A nanobody against a Pseudonocardiaceae antitoxin

The target was an antitoxin from the Pseudonocardiaceae, possibly just one domain of it, and the site was a largely helical surface rich in charged side chains. Every structure and outcome here was computed, and none has been checked by experiment.

The target sequence: MAKLLRKLTVVAGAAGAARQYVKKNPDKVNRVAEQAGRFINKRTKGKYHGKVDDAIRKVQTATDKVARS

The starting nanobody: QVQLVESGGGLVQAGGSLRLSCAASGNSFRVLEAGWYRQTPGSQRELVATIDAVNGNYAGNTNYVDSVKGRFTISGDNAKNTVYLQMSSLKPEDTAVYYCNLFARPLGRSYARYYWGQGTQVTVSS

Predicted starting complex, target first:
């Protein structure tokens, strides 16, 4: 019981810290997503370009939402 | 907001050469990467070549798929806001619609997006 509660507390704390980081650094998070997407497109020879483009946009939308909150 | 227009396609005999151009226009933007892709009927678009931008200039790393290495060269002219694909030693298998894209960040925006052109047909006859 105590072990499970500690795991849930760590996950909740990490999620809160991650949200706070995104709120303070939305541009940095977007840069990482953009760089990752470009890398994936080159490595996969563009086969998943549509999905990668969508993923980049979802990150940008999420960071914008968090930065506004 | 960024508009891309490809040109330079056409019919060419095997062993011949073409230079494709991709002119970018629209509101001010910073380019991060440019690329050329191609598509045949019934298939997905495939990467041909990319060039990274360094400080908005086409001066970074290039990347090519194996089937075009040594035959195709991607380059850019920053003053003309244009990306090129020099194609030589063309083969019938190179027949496709060629699309350019840019990964670019418009001024005043915090993020970049991919922008695509309309495509230009390249036909290589045997």
């Amino acid at each position: 019981m105590a072990k499970l509660l500690r795991k849930l507390t760590v996950v909740a704390g990490a999620a809160g810290a991650a949200r706070q980081y995104v709120k303070k650094n939305p541009d940095k998070v977007n840069r990482v997503a953009e760089q990752a997407g470009r890398f994936i497109n080159k490595r996969t020879k563009g086969k998943y370009h549509g999905k990668v483009d969508d993923a980049i946009r979802k990150v940008q939308t999420a960071t914008d939402k968090v930065a506004r909150s | 907001q960024v508009q891309l227009v490809e040109s330079g396609g056409g019919l060419v005999q095997a062993g011949g050469s073409l230079r494709l151009s991709c002119a970018a226009s629209g509101n001010s933007f910073r380019v991060l990467e440019a690329g050329w892709y191609r598509q045949t009927p019934g298939s997905q678009r495939e990467l041909v070549a990319t060039i990274d931008a360094v400080n908005g200039n086409y001066a970074g790393n290039t990347n090519y798929v194996d089937s075009v290495k040594g035959r195709f060269t991607i380059s850019g002219d920053n003053a003309k806001n244009t990306v090129y694909l020099q194609m030589s030693s063309l083969k019938p298998e190179d027949t496709a619609v060629y699309y350019c894209n840019l990964f670019a960040r418009p001024l005043g925006r915090s993020y970049a997006r991919y922008y695509w052109g309309q495509g230009t047909q390249v036909t290589v006859s045997s």

Residues are numbered sequentially along each chain, without an antibody numbering scheme. At the start, the binder's Glu33 in CDR1 and Asp52 in CDR2 faced the target's Arg38 and Lys42. The binder's framework lay against target Lys45 and His49, while CDR3 reached from target Arg31 to Gln60. Each step was compared with the parent sequence, meaning the best design up to that point.

We begin with Tyr114→Asp in CDR3, which greatly diminished predicted binding. The tyrosine had hydrogen-bonded to target Asn41 and packed against His49 and Asp53, whereas the variant had no reliable pose. Aspartate probably fell short of Asn41 and brought a negative charge toward the target's Asp53.

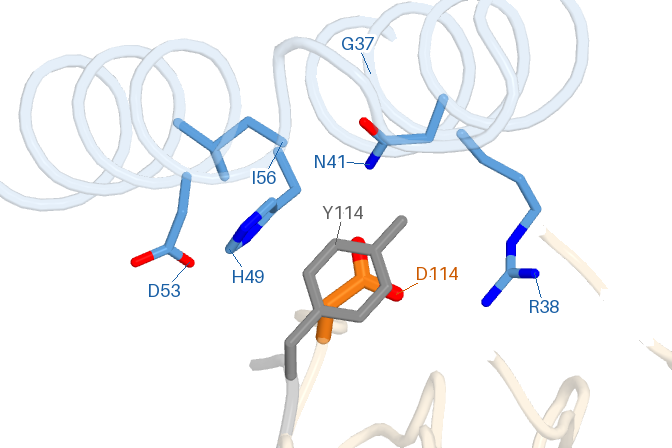
Tyr114→Asp near target Asn41, His49 and Asp53, with the old side chain gray, the new one orange and target residues blue. Each close-up shows one of several predicted models, with close polar atoms joined by dashes; some don't hold up in repeat predictions, and the text doesn't count them.

Phe103→Tyr/Arg105→Tyr, both in CDR3, yielded a binder predicted to grip far less firmly than the parent sequence. Phe103 had rested on target Glu34 and Arg38, and Arg105 had formed a salt bridge with Glu34 while sitting near the like-charged Arg31. No convincing complex emerged, and either the added hydroxyl or the lost charge could have been responsible.

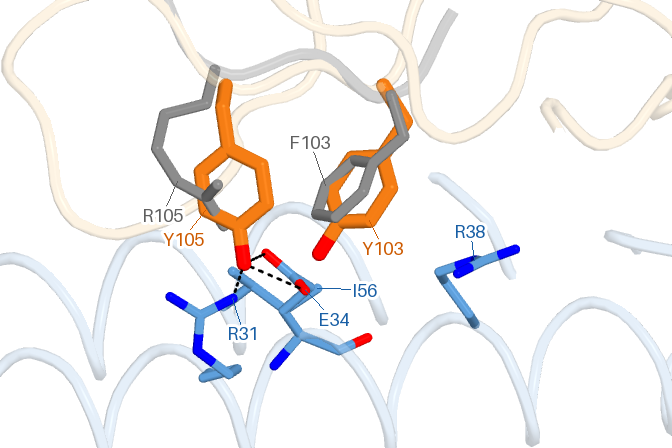
Phe103→Tyr/Arg105→Tyr near target Arg31, Glu34 and Arg38.

With Asp52→Asn, the complex was predicted to be less stable. The aspartate had made salt bridges to target Arg38 and Lys42, but the neutral amide kept no steady contact, and the binder's Glu33 also lost its bridge to Lys42. New packing, of binder Asn63 on Lys42 and binder Tyr111 on target Asn30, apparently could not make up for the charge. The starting design remained the parent.

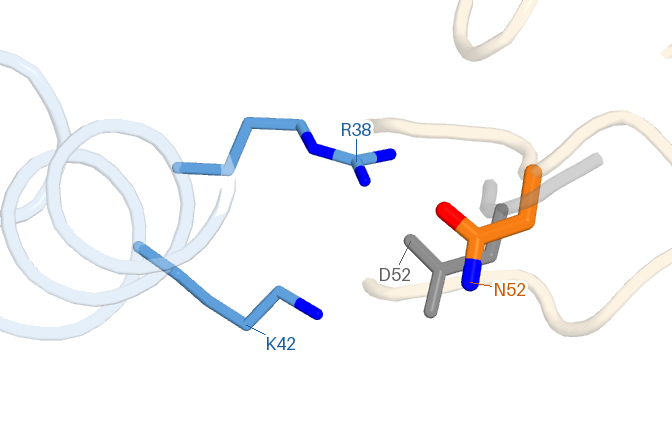
Asp52→Asn beside target Arg38 and Lys42.

Predicted engagement of the target intensified with Leu32→Tyr in CDR1. Both residues hydrogen-bonded to target Arg38 through their backbone, which does not require a particular side chain. Elsewhere, binder Glu33 gained packing on target Lys42, while binder Arg105 lost both its repulsive approach to Arg31 and its salt bridge to Glu34. These mixed changes did not clearly explain the gain. The variant became the parent sequence.

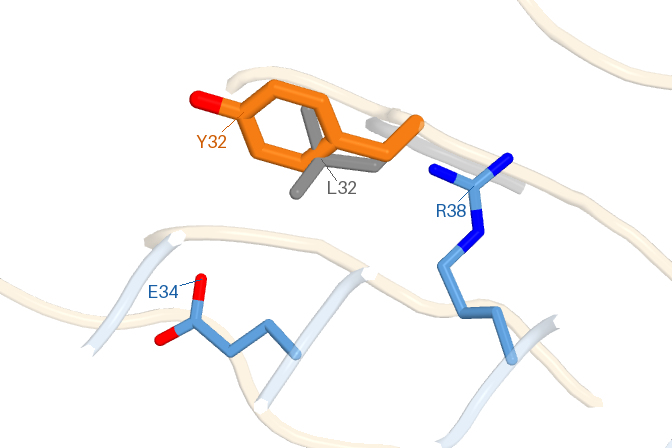
Leu32→Tyr beside target Glu34 and Arg38.

Tyr111→Lys in CDR3 sent predicted binding sharply down. The tyrosine had packed on target Gln60 and hydrogen-bonded to Asp64. Lysine might in principle have paired with that aspartate, but the variant found no dependable pose, suggesting that the ring's broad surface mattered more than a possible charge pair.

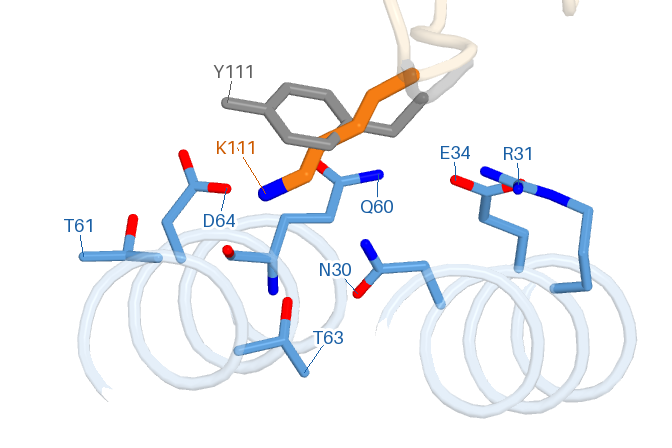
Tyr111→Lys, overlaid on the parent's pose, near target Gln60 and Asp64.

The Tyr114→Leu variant was predicted to bind much worse. The parent's tyrosine bonded to target Asn41 and lay against His49, and with leucine the binder could not be placed with confidence. Leucine added no charge, so the likely problem was the missing ring and hydroxyl.

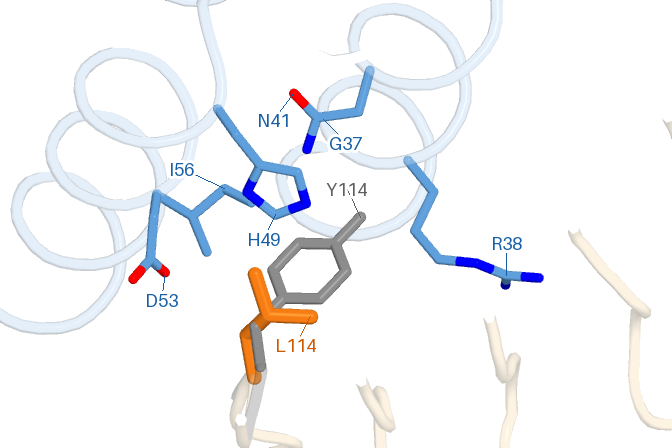
Tyr114→Leu, overlaid on the parent's pose, near target Asn41 and His49.

Next came Asp52→Gly, and predicted binding was greatly diminished. Glycine removed the carboxylate that bridged target Arg38 and Lys42, and no credible pose remained. It may also have made CDR2 more flexible.

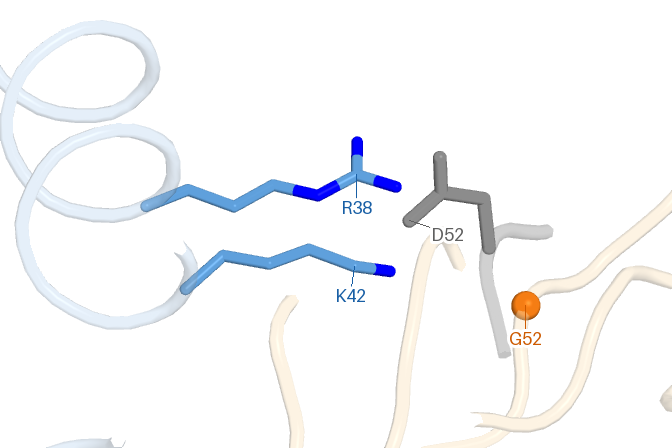
Asp52→Gly beside target Arg38 and Lys42.

Phe103→Met/Arg113→Ser, both in CDR3, gave a firmer predicted grip. Methionine packed on target Glu34 and Arg38, as phenylalanine had. Arg113 had hydrogen-bonded to target Gln60 but also pressed against the positive Arg57, whereas serine made no lasting contact. Binder Glu33 lost its packing on target Lys42, and binder Ser110 its backbone bond to Arg31. Relief of charge repulsion was a plausible benefit, though neither substitution was tested alone. Both were carried forward.

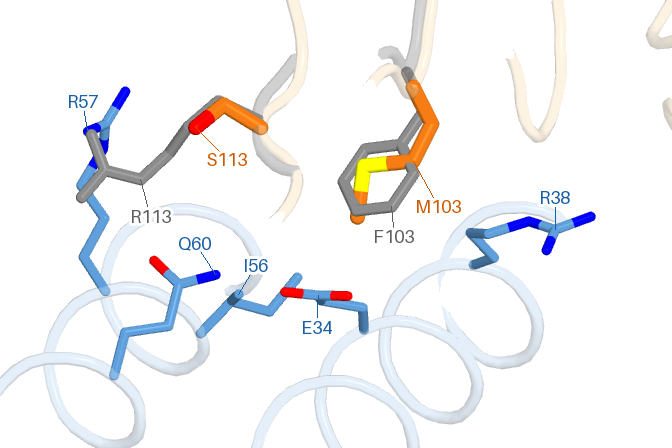
Phe103→Met/Arg113→Ser near target Glu34, Arg38, Arg57 and Gln60.

Once the binder acquired Tyr114→His, the modelled complex was far less stable, with no trustworthy pose. Histidine is aromatic and can form hydrogen bonds, but it is shorter than tyrosine. It probably could not both reach target Asn41 and cover His49 as tyrosine had.

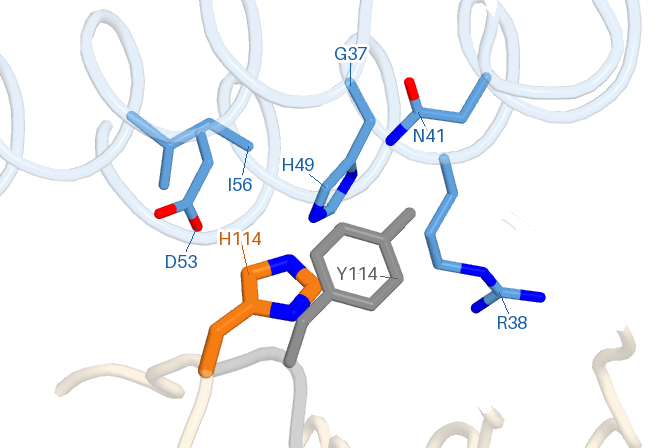
Tyr114→His near target Asn41 and His49.

With Asp52→Phe/Arg105→His, predicted engagement waned severely. Binder Arg105 was again close to target Arg31, so histidine might have eased a repulsion, but phenylalanine gave up the salt bridges to Arg38 and Lys42. The binder had no settled placement. The other results at position 52 made the aspartate's loss the likelier cause, leaving the histidine's effect unknown.

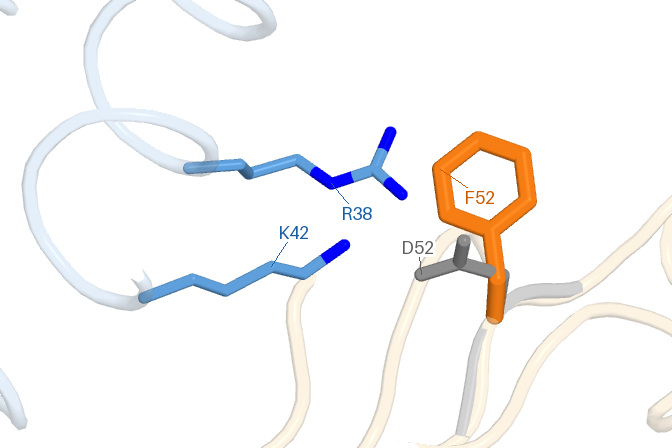
Asp52→Phe, overlaid on the parent's pose, beside target Arg38 and Lys42.

For Tyr111→Asn/Tyr114→His, computed binding was far below that of the parent sequence. The pair removed one ring from target Gln60 and the other from Asn41 and His49, and no reliable complex formed. Histidine had already been damaging alone, so this step said little about asparagine.

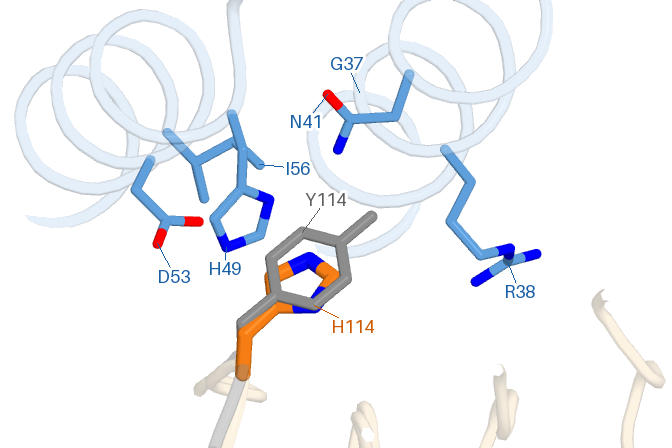
Tyr114→His near target Asn41, His49 and Asp53.

The Glu33→Gln/Ala112→Gln variant was also predicted to bind much worse, and its pose was uncertain. Binder Glu33 had packed on target Arg38 and formed salt bridges with Arg38 and Lys42. Ala112 in CDR3 had bonded through its backbone to target Glu34 and Gln60. Neutralizing the acid or crowding that close backbone approach could each have done the harm.

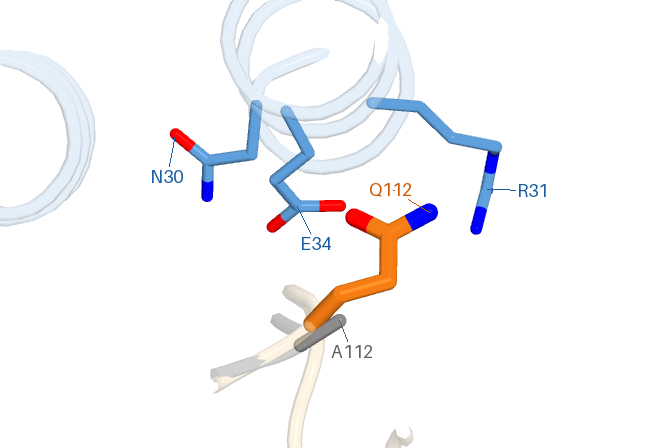
Ala112→Gln, overlaid on the parent's pose, near target Asn30, Arg31 and Glu34.

The conservative substitution Asp52→Glu greatly diminished predicted binding. It kept the negative charge that had paired with target Arg38 and Lys42, yet gave no convincing pose. One extra methylene was apparently too much, which suggested that the carboxylate's placement mattered along with its charge.

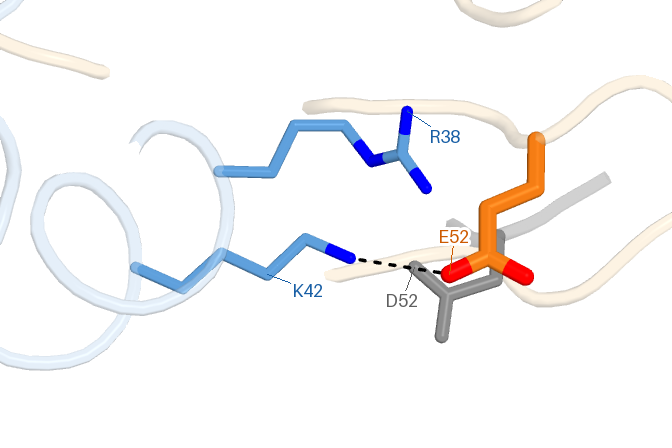
Asp52→Glu beside target Arg38 and Lys42.

Tyr114→Gly yielded a binder expected to hold the target far less firmly. No side chain remained to bond with target Asn41 or rest on His49, and the pose became unreliable. Unlike the larger replacements, glycine could hardly clash, so the tyrosine seemed to supply real support.

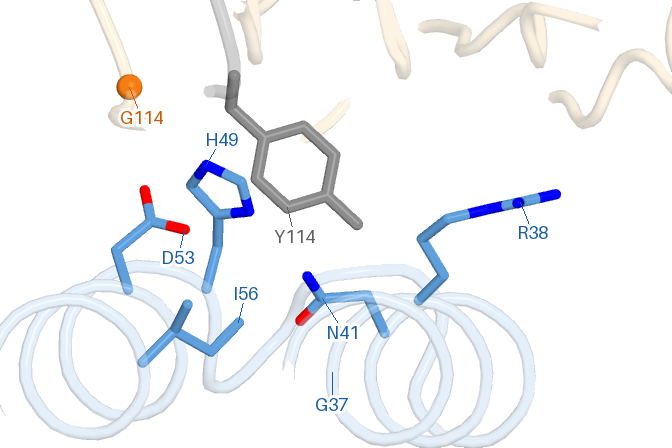
Tyr114→Gly near target Asn41 and His49.

Given Glu33→Gln/Tyr111→Ile, the complex was predicted to be much less stable, and no dependable arrangement was found. Glutamine could not keep the salt bridges to target Arg38 and Lys42, and branched isoleucine replaced the flat ring on Gln60. The two effects could not be separated.

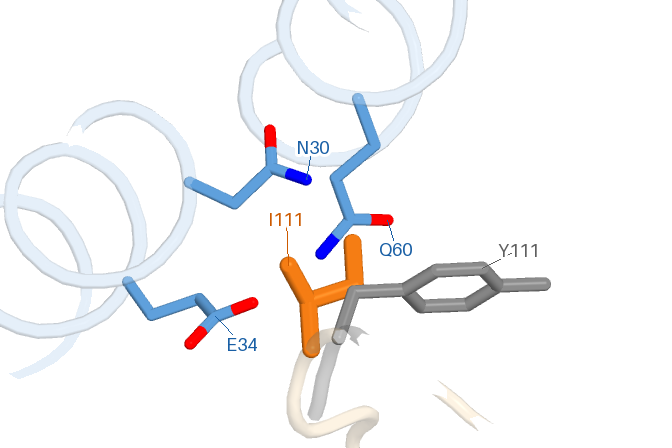
Tyr111→Ile, overlaid on the parent's pose, near target Asn30, Glu34 and Gln60.

Modelled engagement intensified with Met103→Gln. Methionine had only packed on target Glu34 and Arg38. Glutamine still packed on Arg38, and also hydrogen-bonded to it and to the backbone of Glu34. An amide can both donate and accept hydrogen bonds, which probably suited this polar spot.

The surroundings shifted too. Binder Asn63 gained packing on target Lys42, Ala112 packed on target Glu34, and Ser110 regained its backbone bond to target Arg31. Meanwhile target Arg38 lost its bond to the backbone of binder Tyr32 and its salt bridges to Glu33 and Asp52. This variant became the parent sequence.

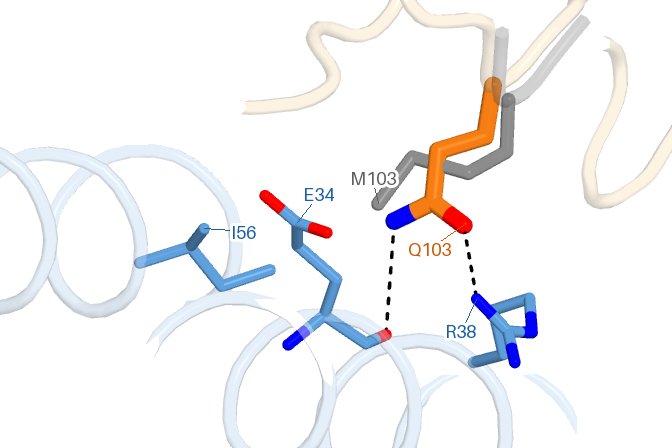
Met103→Gln near target Glu34, Arg38 and Ile56.

Asp52→Asn, tried on this new parent, took predicted binding far down. The aspartate now bridged only to target Lys42, yet the amide left no credible pose. The penalty was larger than before, so the remaining charge pair still appeared important.

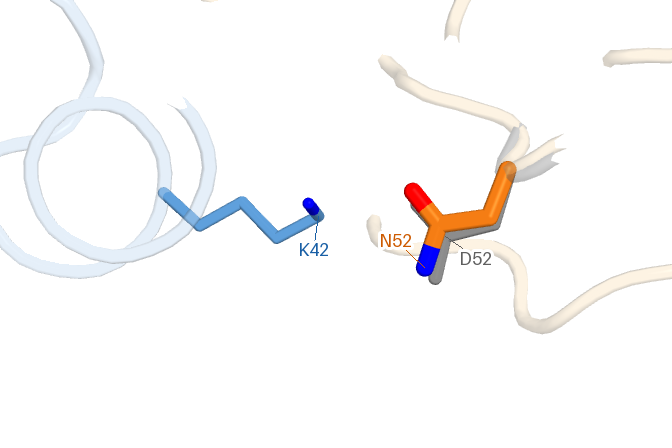
Asp52→Asn, overlaid on the parent's pose, beside target Lys42.

The Tyr114→Ile variant was predicted to bind far worse. The tyrosine now packed on target Asp53 and Ile56 while keeping its bond to Asn41. Isoleucine might have suited the nonpolar Ile56, but it could not supply that hydrogen bond, and the binder was not placed reliably.

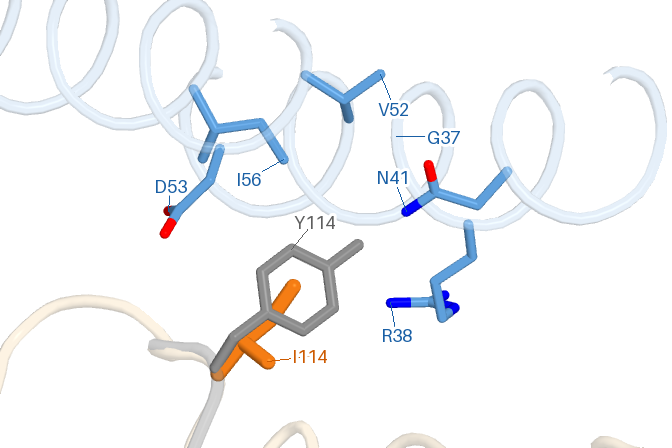
Tyr114→Ile, overlaid on the parent's pose, near target Asn41, Asp53 and Ile56.

With Glu33→Asp/Gln103→Glu, predicted binding was greatly diminished and no trustworthy pose remained. Shortening binder Glu33 may have pulled it away from target Lys42 and Arg38. At position 103, glutamate could still attract Arg38, but it could not donate a hydrogen bond to the backbone of target Glu34 and might repel that residue's side chain. Neither substitution could be blamed alone.

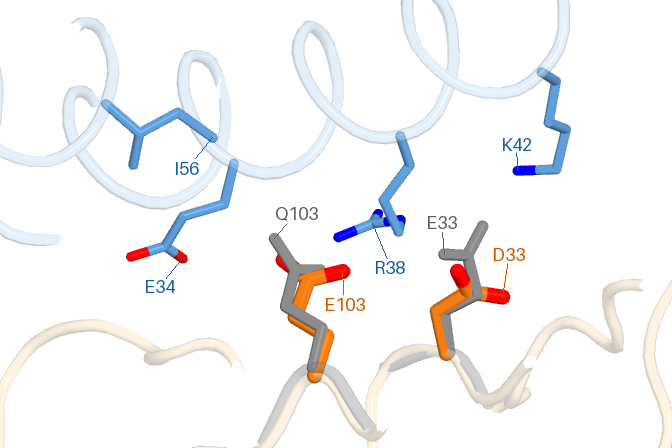
Glu33→Asp/Gln103→Glu, overlaid on the parent's pose, near target Glu34, Arg38 and Lys42.

The best design overall carried Leu32→Tyr/Phe103→Gln/Arg113→Ser. It was predicted to bind far better than the starting nanobody, with a confidently modelled interface.

Its sequence: QVQLVESGGGLVQAGGSLRLSCAASGNSFRVYEAGWYRQTPGSQRELVATIDAVNGNYAGNTNYVDSVKGRFTISGDNAKNTVYLQMSSLKPEDTAVYYCNLQARPLGRSYASYYWGQGTQVTVSS

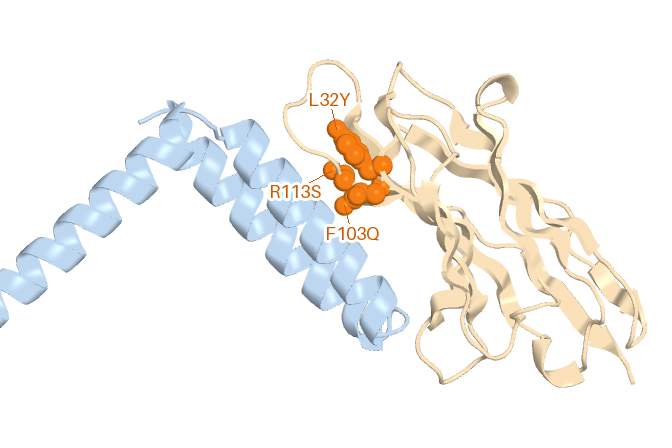
The whole final complex, with the target pale blue, the binder pale orange and side chains that differ from the start as orange spheres.

So what did this target want from a binder? The predictions most clearly favored aspartate at position 52, paired with target Lys42, and tyrosine at 114, bonded to target Asn41 and packed on Asp53 and Ile56. Every replacement tried at either position fared worse, even close chemical relatives. They also favored a neutral amide at 103, bonding to target Arg38 and the Glu34 backbone, and tyrosine at 32, which ended up against target Arg31.

The case was thinner for keeping binder Tyr111 on target Gln60, since only lysine was tried there alone. Binder Glu33 and Ala112 looked worth keeping, but were changed only in pairs. Framework contacts, from Leu47 and Val65 to target Lys45 and from Trp116 to target His49, persisted untested. The predictions argued against neutralizing or lengthening Asp52, against giving up the tyrosines at 111 and 114, and, more tentatively, against a positive side chain at 113 beside the target's Arg57.